Mutations in a nanobody designed against an Enterococcus PqqD family protein

Target, an Enterococcus PqqD family protein (possibly one domain of it): MRLNGELAYEKLGNDLYLSLNDEIYLLDNEVSIYIFELLKTNVALSHVKEKVLIRFADSGDYSNEEKEKYITEFISDLINNQILLQDQVNQ

Starting nanobody (numbered sequentially, not by an antibody scheme): QVQLVESGGGLVQPGGRLRLSCAASGFTGYIGRIQWYRQSPGTERELVAAIEPFTGRTDYGDSVKGRFTISRDNAKTTVYLEMNSLKPEDTATYYCSAFKLSSSYWGRGTQVTVSS

All structures and effects described here come from computational prediction and may differ from real binding.

Step 1. P53A replaces a CDR2 proline that rests against target N29 and Y70. With this mutation, affinity for the target will probably increase. The alanine only grazes target V31, Y62 and Y70, and binder R33 loses a backbone hydrogen bond to target D28, so the contacts do not explain the gain. P53A enters the parent sequence, the best design so far.

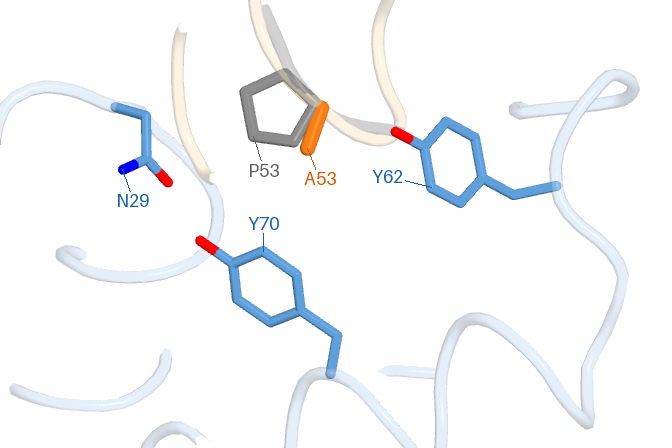
P53A beside target N29, Y62 and Y70, with the old side chain gray, the new one orange and target residues blue. Throughout, dashed lines are the polar contacts of just the one model drawn; the text follows the consensus of the predictions, so the two can differ.

Step 2. T55I+F99Y+S102P changes one CDR2 and two CDR3 residues, which touch target F56, L26 and Y25, respectively. The combination is likely, relative to the parent sequence, beneficial for binding. I55 stays against target F56, Y99 adds a hydrogen bond to the target L26 backbone, and P102 reaches target N81 as well as Y25. Binder K100 gains a salt bridge to target D77, while binder L101 trades target L26 and L78 for Y25 and N81. The individual contributions are unresolved, and all three mutations are carried forward.

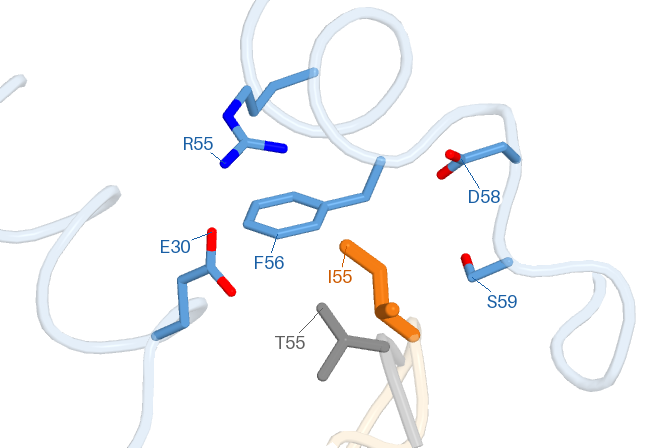
T55I with target E30, F56 and S59.

Step 3. Y99T replaces the CDR3 tyrosine that lies against target L26, a strand residue, and hydrogen-bonds to its backbone. The predicted binding outcome, compared with the parent sequence, is a loss. Threonine merely brushes target L26 and D28, and binder L101 leaves target D77, N81 and I83 for L27. The short side chain probably cannot span the gap to the strand. Y99 is retained.

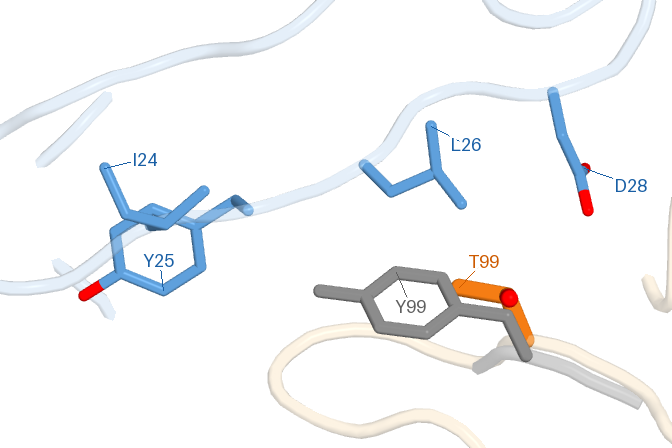
Y99T with target Y25, L26 and D28.

Step 4. G32H adds a side chain at a CDR1 position that has only marginal contact with target N29 and Y70. The likely effect is that binding gets weaker. Histidine fits against target N29, V31 and Y70, but binder F54 loses target F56 and framework R72 loses its salt bridge to target D61. The added bulk may displace established contacts nearby. G32 stays.

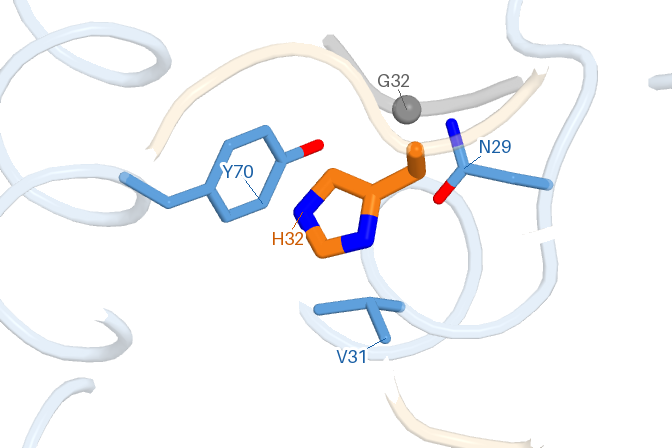
G32H with target N29, V31 and Y70.

Step 5. R57G removes a CDR2 arginine that just reaches target N14. Introducing it is predicted to leave affinity about the same. Glycine makes no stable contact with the target, which suggests that the arginine contributes little in this parent sequence. The mutation is not adopted.

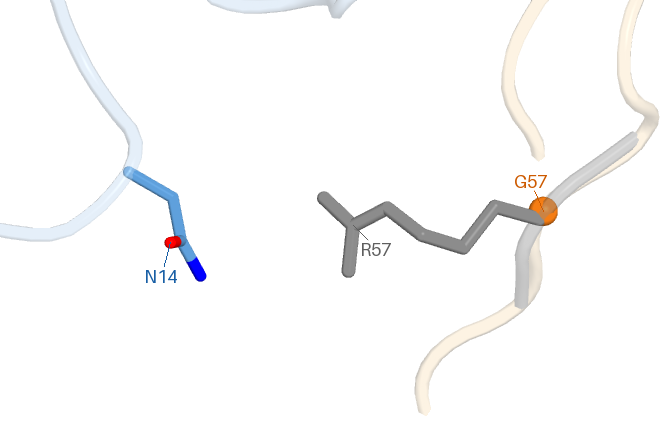
R57G with target N14.

Step 6. G32E+F54R+I55A spans CDR1 and CDR2. G32 skims target N29 and Y70, F54 nestles among target V31, F56, Y62, K67 and Y70, and I55 touches target F56. Carrying these mutations, the binder is expected to attach far less firmly. No reliable bound arrangement emerges. Placing charges by a largely hydrophobic patch while removing nonpolar bulk is a plausible cause, though no single mutation can be blamed. All three are discarded.

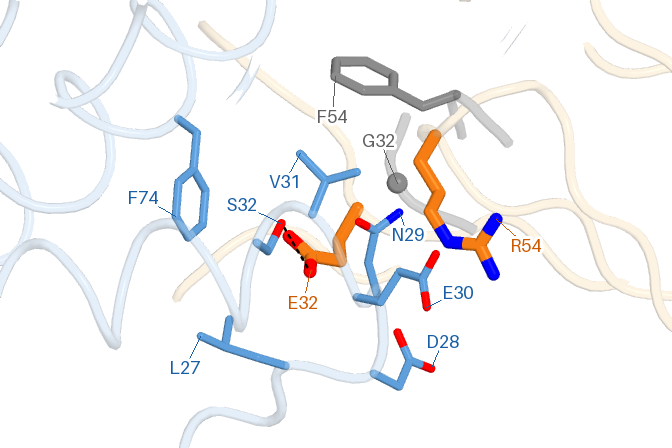
F54R and G32E with target D28, N29, E30, V31 and F74.

Step 7. Y30R replaces a CDR1 tyrosine lying along target helix residues Y70, E73 and F74. With this mutation, affinity will probably stay about level. Arginine keeps only a faint contact with target Y70, while binder F54 loses target F56 and binder R72 no longer rests against target Y62. The contacts do not show why these losses are tolerated. The parent sequence keeps Y30.

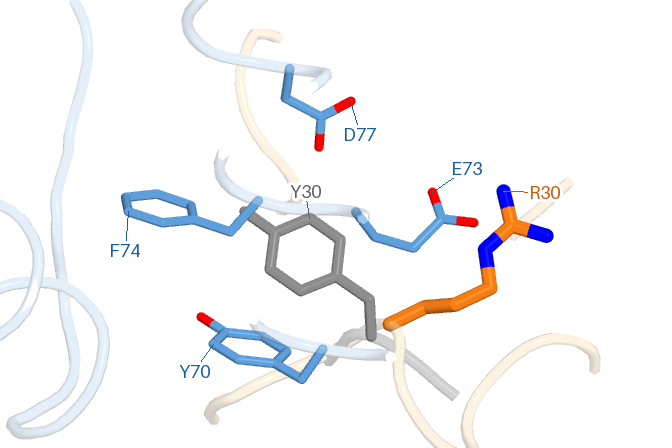
Y30R with target Y70, E73, F74 and D77.

Step 8. P102T replaces the CDR3 proline in contact with target Y25 and N81. It is likely, relative to the parent sequence, detrimental to binding. Threonine touches only target Y25. Binder L101 regains its starting contacts with the target L26 backbone and L78, but binder Y99 loses its hydrogen bond to L26. Proline restricts backbone motion and may hold CDR3 in a more favorable shape. P102 remains.

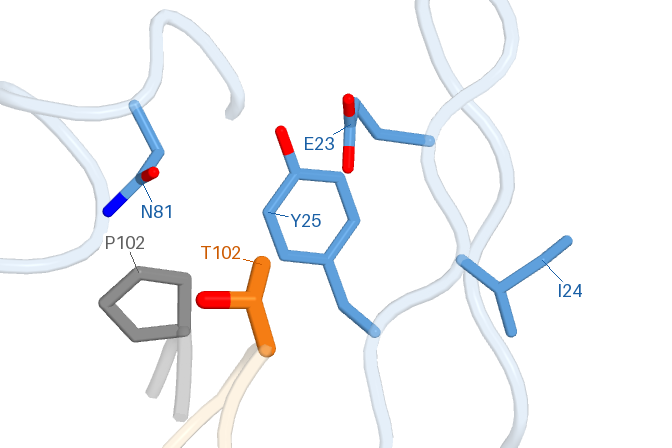
P102T with target Y25 and N81.

Step 9. Y99G removes the CDR3 side chain that covers target L26 and hydrogen-bonds to its backbone. Against the parent sequence, the predicted outcome is a large loss. Glycine has no lasting target contact. Binder L101 loses target N81 and I83, and binder F54 loses target F56, although binder R57 gains a salt bridge to target E30. Together with Y99T, this suggests that the position needs a side chain large enough to reach the strand. Y99 is kept.

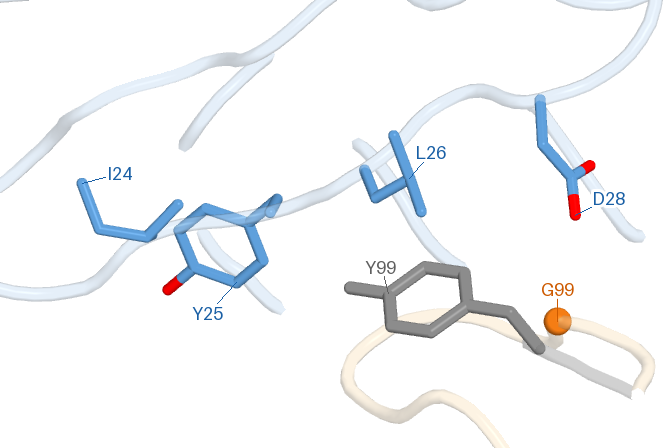
Y99G with target Y25, L26 and D28.

Step 10. A53P restores the original CDR2 proline in place of an alanine that lightly touches target V31, Y62 and Y70. The likely effect is that binding gets stronger. Proline again meets target N29 and Y70, and the backbones of binder T28, G29 and Y30 all gain hydrogen bonds to target E73. Proline may help seat CDR1 against this helix. Since step 1 favored alanine, the preference may depend on the step 2 mutations, or partly reflect variation between predictions. A53P enters the parent sequence.

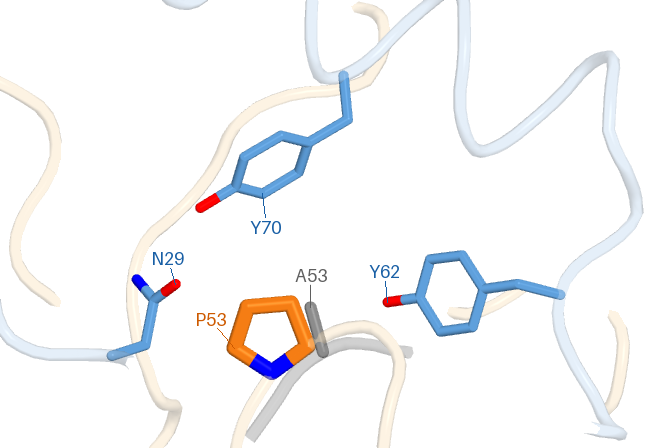
A53P with target N29, Y62 and Y70.

Step 11. P53T substitutes the CDR2 proline that contacts target N29 and Y70. Introducing it is predicted to lower affinity. Threonine only grazes target Y62, binder T28 and G29 lose their hydrogen bonds to target E73, and binder Y30 picks up target E66 and K69. In this background, proline appears to position CDR1 better than either threonine or alanine does. P53 stays.

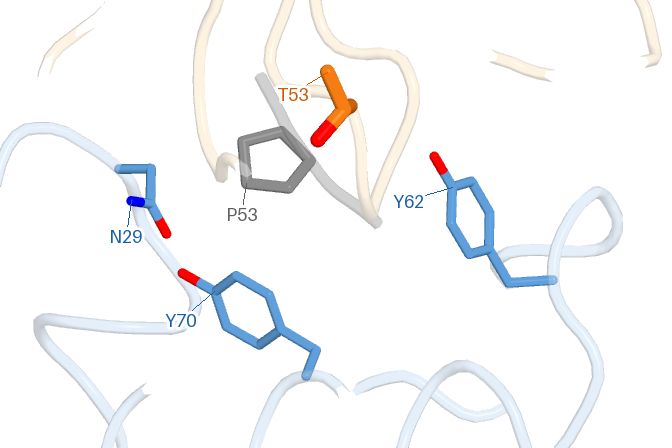
P53T with target N29, Y62 and Y70.

Step 12. E52N neutralizes a CDR2 glutamate that touches target N29 and hydrogen-bonds to the backbone of target E30, close to that residue's own negative charge. Carrying E52N, the binder is expected to attach much less firmly. The shorter asparagine makes only glancing contacts with target N29, E30 and V31. Binder T28 and Y30 lose backbone bonds to target E73, while binder I31 and P53 bond to target Y62 and D61, respectively. The glutamate's hydrogen bond probably matters more than the nearby repulsion, and E52 is retained.

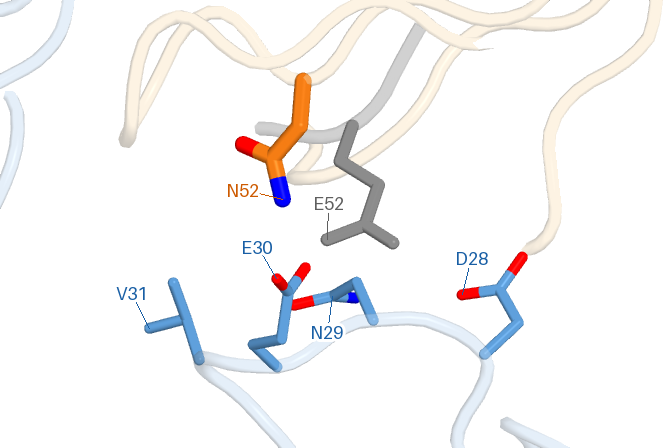
E52N with target N29, E30 and V31.

Step 13. T28S+R57Y+K100R alters all three CDRs. T28 hydrogen-bonds to target E73 through backbone and side chain, R57 skims target E30, and K100 forms salt bridges with target E73 and D77. With these mutations, affinity will probably fall sharply. R100 preserves both salt bridges, but S28 only brushes target K69 and E73, and Y57 finds no steady partner. Binder R33 loses bonds to target D15 and D28, and new bonds form to target D61 and Y62. The binder appears to shift, but the responsible mutation is unidentified. None is kept.

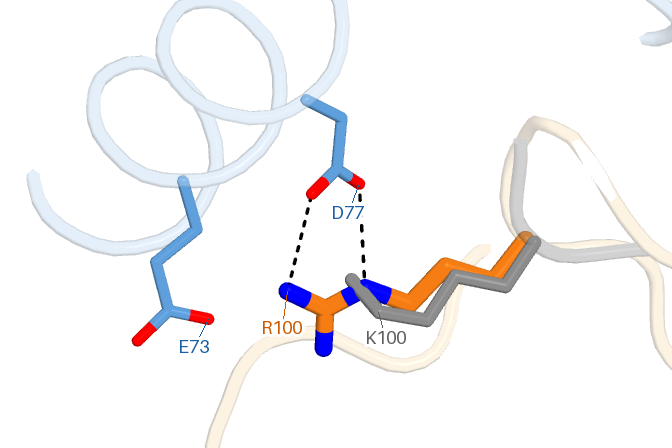
K100R with target E73 and D77.

Step 14. Y30L replaces the CDR1 tyrosine, which now lies along target Y70, E73, F74 and D77 and bonds to E73 through its backbone. The mutation is likely, relative to the parent sequence, unfavorable for binding. Leucine sits instead against target Y62, E66 and Y70, and binder R33 loses its bonds to target D15 and D28. The tyrosine may help fix the current orientation, although Y30R was tolerated in an earlier parent sequence, where Y30 made fewer contacts. Y30 remains.

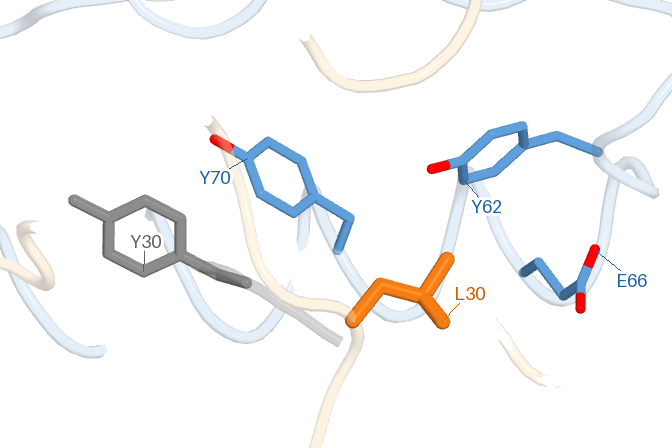
Y30L with target Y62, E66 and Y70, the old binder superposed on the new pose.

Step 15. G29K adds a long, positive side chain to a CDR1 residue whose backbone hydrogen-bonds to target E73. The predicted outcome, compared with the parent sequence, is a large loss. Lysine forms a salt bridge with target E66, but the backbone bonds from binder positions 28, 29 and 30 to target E73 disappear, as does the contact of binder Y30 with target D77. One exposed ion pair seemingly cannot replace that network. G29 is retained.

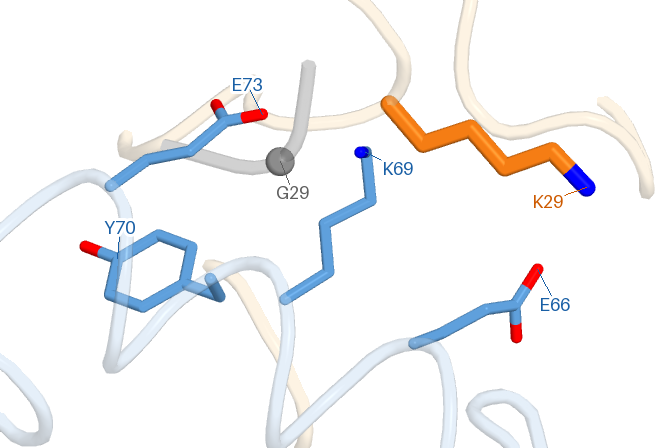
G29K with target E66, K69, Y70 and E73.

Step 16. F27L+R33K+F54R changes two CDR1 residues and one in CDR2. F27 grazes target E73, R33 forms a salt bridge with target D15 and hydrogen bonds with target D28, and F54 is surrounded by target V31, V52, F56, Y62, K67 and Y70. The likely effect is that binding gets much weaker. The model cannot place this variant on the target with confidence. F54R, shared with step 6, is a suspect because it puts a charge into a mostly hydrophobic site, but it is never tested alone. The parent sequence is unchanged.

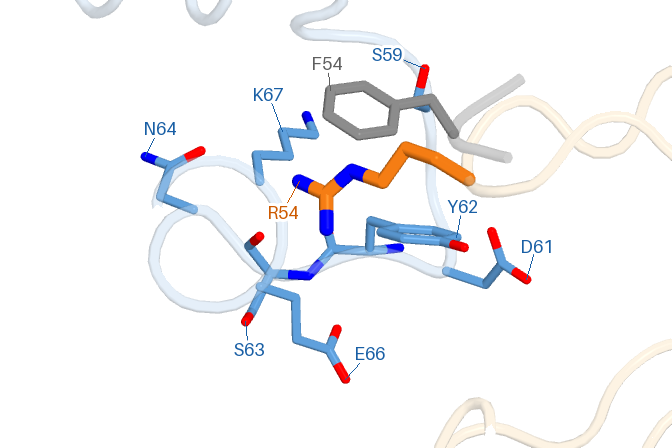
F54R with target D61, Y62, E66 and K67, the variant superposed on the earlier design's pose.

Step 17. G29S+P53W+Y99F changes one residue in each CDR. G29 bonds to target E73, P53 touches target N29 and Y70, and Y99 rests against target L26 and bonds to its backbone. Introducing the three is predicted to lower affinity greatly. S29 keeps its backbone bond to target E73 and adds a side-chain one, W53 engages target Y62, and F99 touches target L26 without a hydrogen bond. Binder T28 and R33 lose backbone bonds to target E73 and D28, respectively, and binder F54 loses target F56. The bulky tryptophan may disturb the fit, but the effects cannot be separated. None is carried forward.

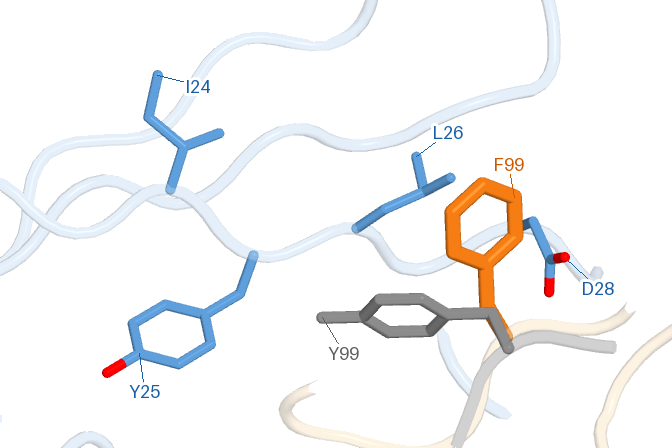
Y99F with target Y25, L26 and D28.

Step 18. L101F enlarges a CDR3 leucine that sits among target Y25, D77, N81 and I83. Carrying it, the binder is expected to attach far less firmly. Phenylalanine gives up target N81 and reaches target L27, F74 and L78, but binder T28 and G29 lose their backbone bonds to target E73, and binder P53 gains contacts with target D61 and Y62. The larger ring probably wins local packing at the cost of tilting the binder. L101 stays.

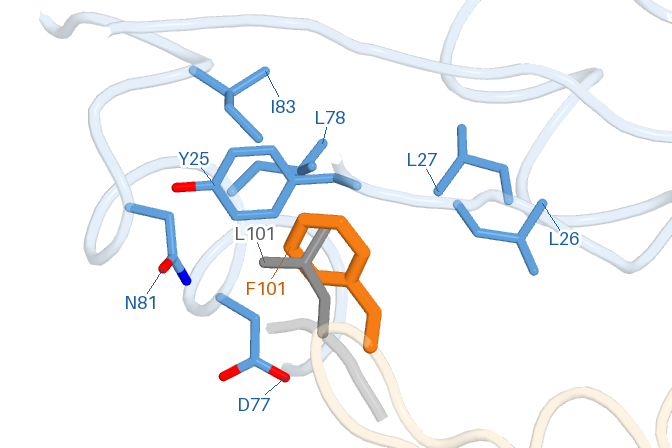
L101F with target Y25, L27, D77, L78, N81 and I83.

The best design is the parent sequence established in step 10. It differs from the start by T55I+F99Y+S102P, has a confidently modelled interface and is predicted to bind far better.

Final sequence: QVQLVESGGGLVQPGGRLRLSCAASGFTGYIGRIQWYRQSPGTERELVAAIEPFIGRTDYGDSVKGRFTISRDNAKTTVYLEMNSLKPEDTATYYCSAYKLPSSYWGRGTQVTVSS

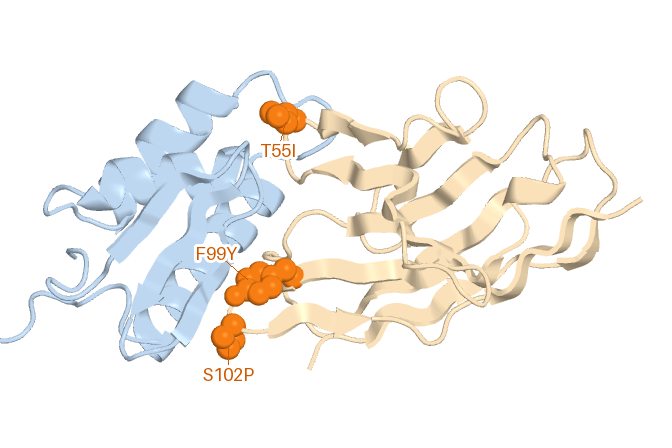
The final complex, with the target pale blue, the binder pale orange and side chains that differ from the start as orange spheres.

The predictions favor a binder that holds three parts of this target together. At the helix bearing target E73 and D77, they favor backbone hydrogen bonds from binder T28, G29 and Y30, with a positive side chain at binder position 100. At the hydrophobic patch around target V31, F56, Y62 and Y70, they favor aromatic F54 flanked by nonpolar P53 and I55, with E52 bonding to the target E30 backbone. At the strand bearing target Y25 and L26, they favor a large aromatic residue at binder position 99, leucine at 101 and proline at 102. Binder R33 and framework R72 and K76 add salt bridges to target D15, D61 and E66, though none of the three is mutated alone.

The predictions disfavor large side chains in place of binder G29 or G32, phenylalanine at 101, small residues at 99, asparagine at 52 and, on less direct evidence, a charge at 54. New local contacts repeatedly fail to pay off when they come at the cost of established ones, especially the hydrogen bonds between CDR1 and target E73.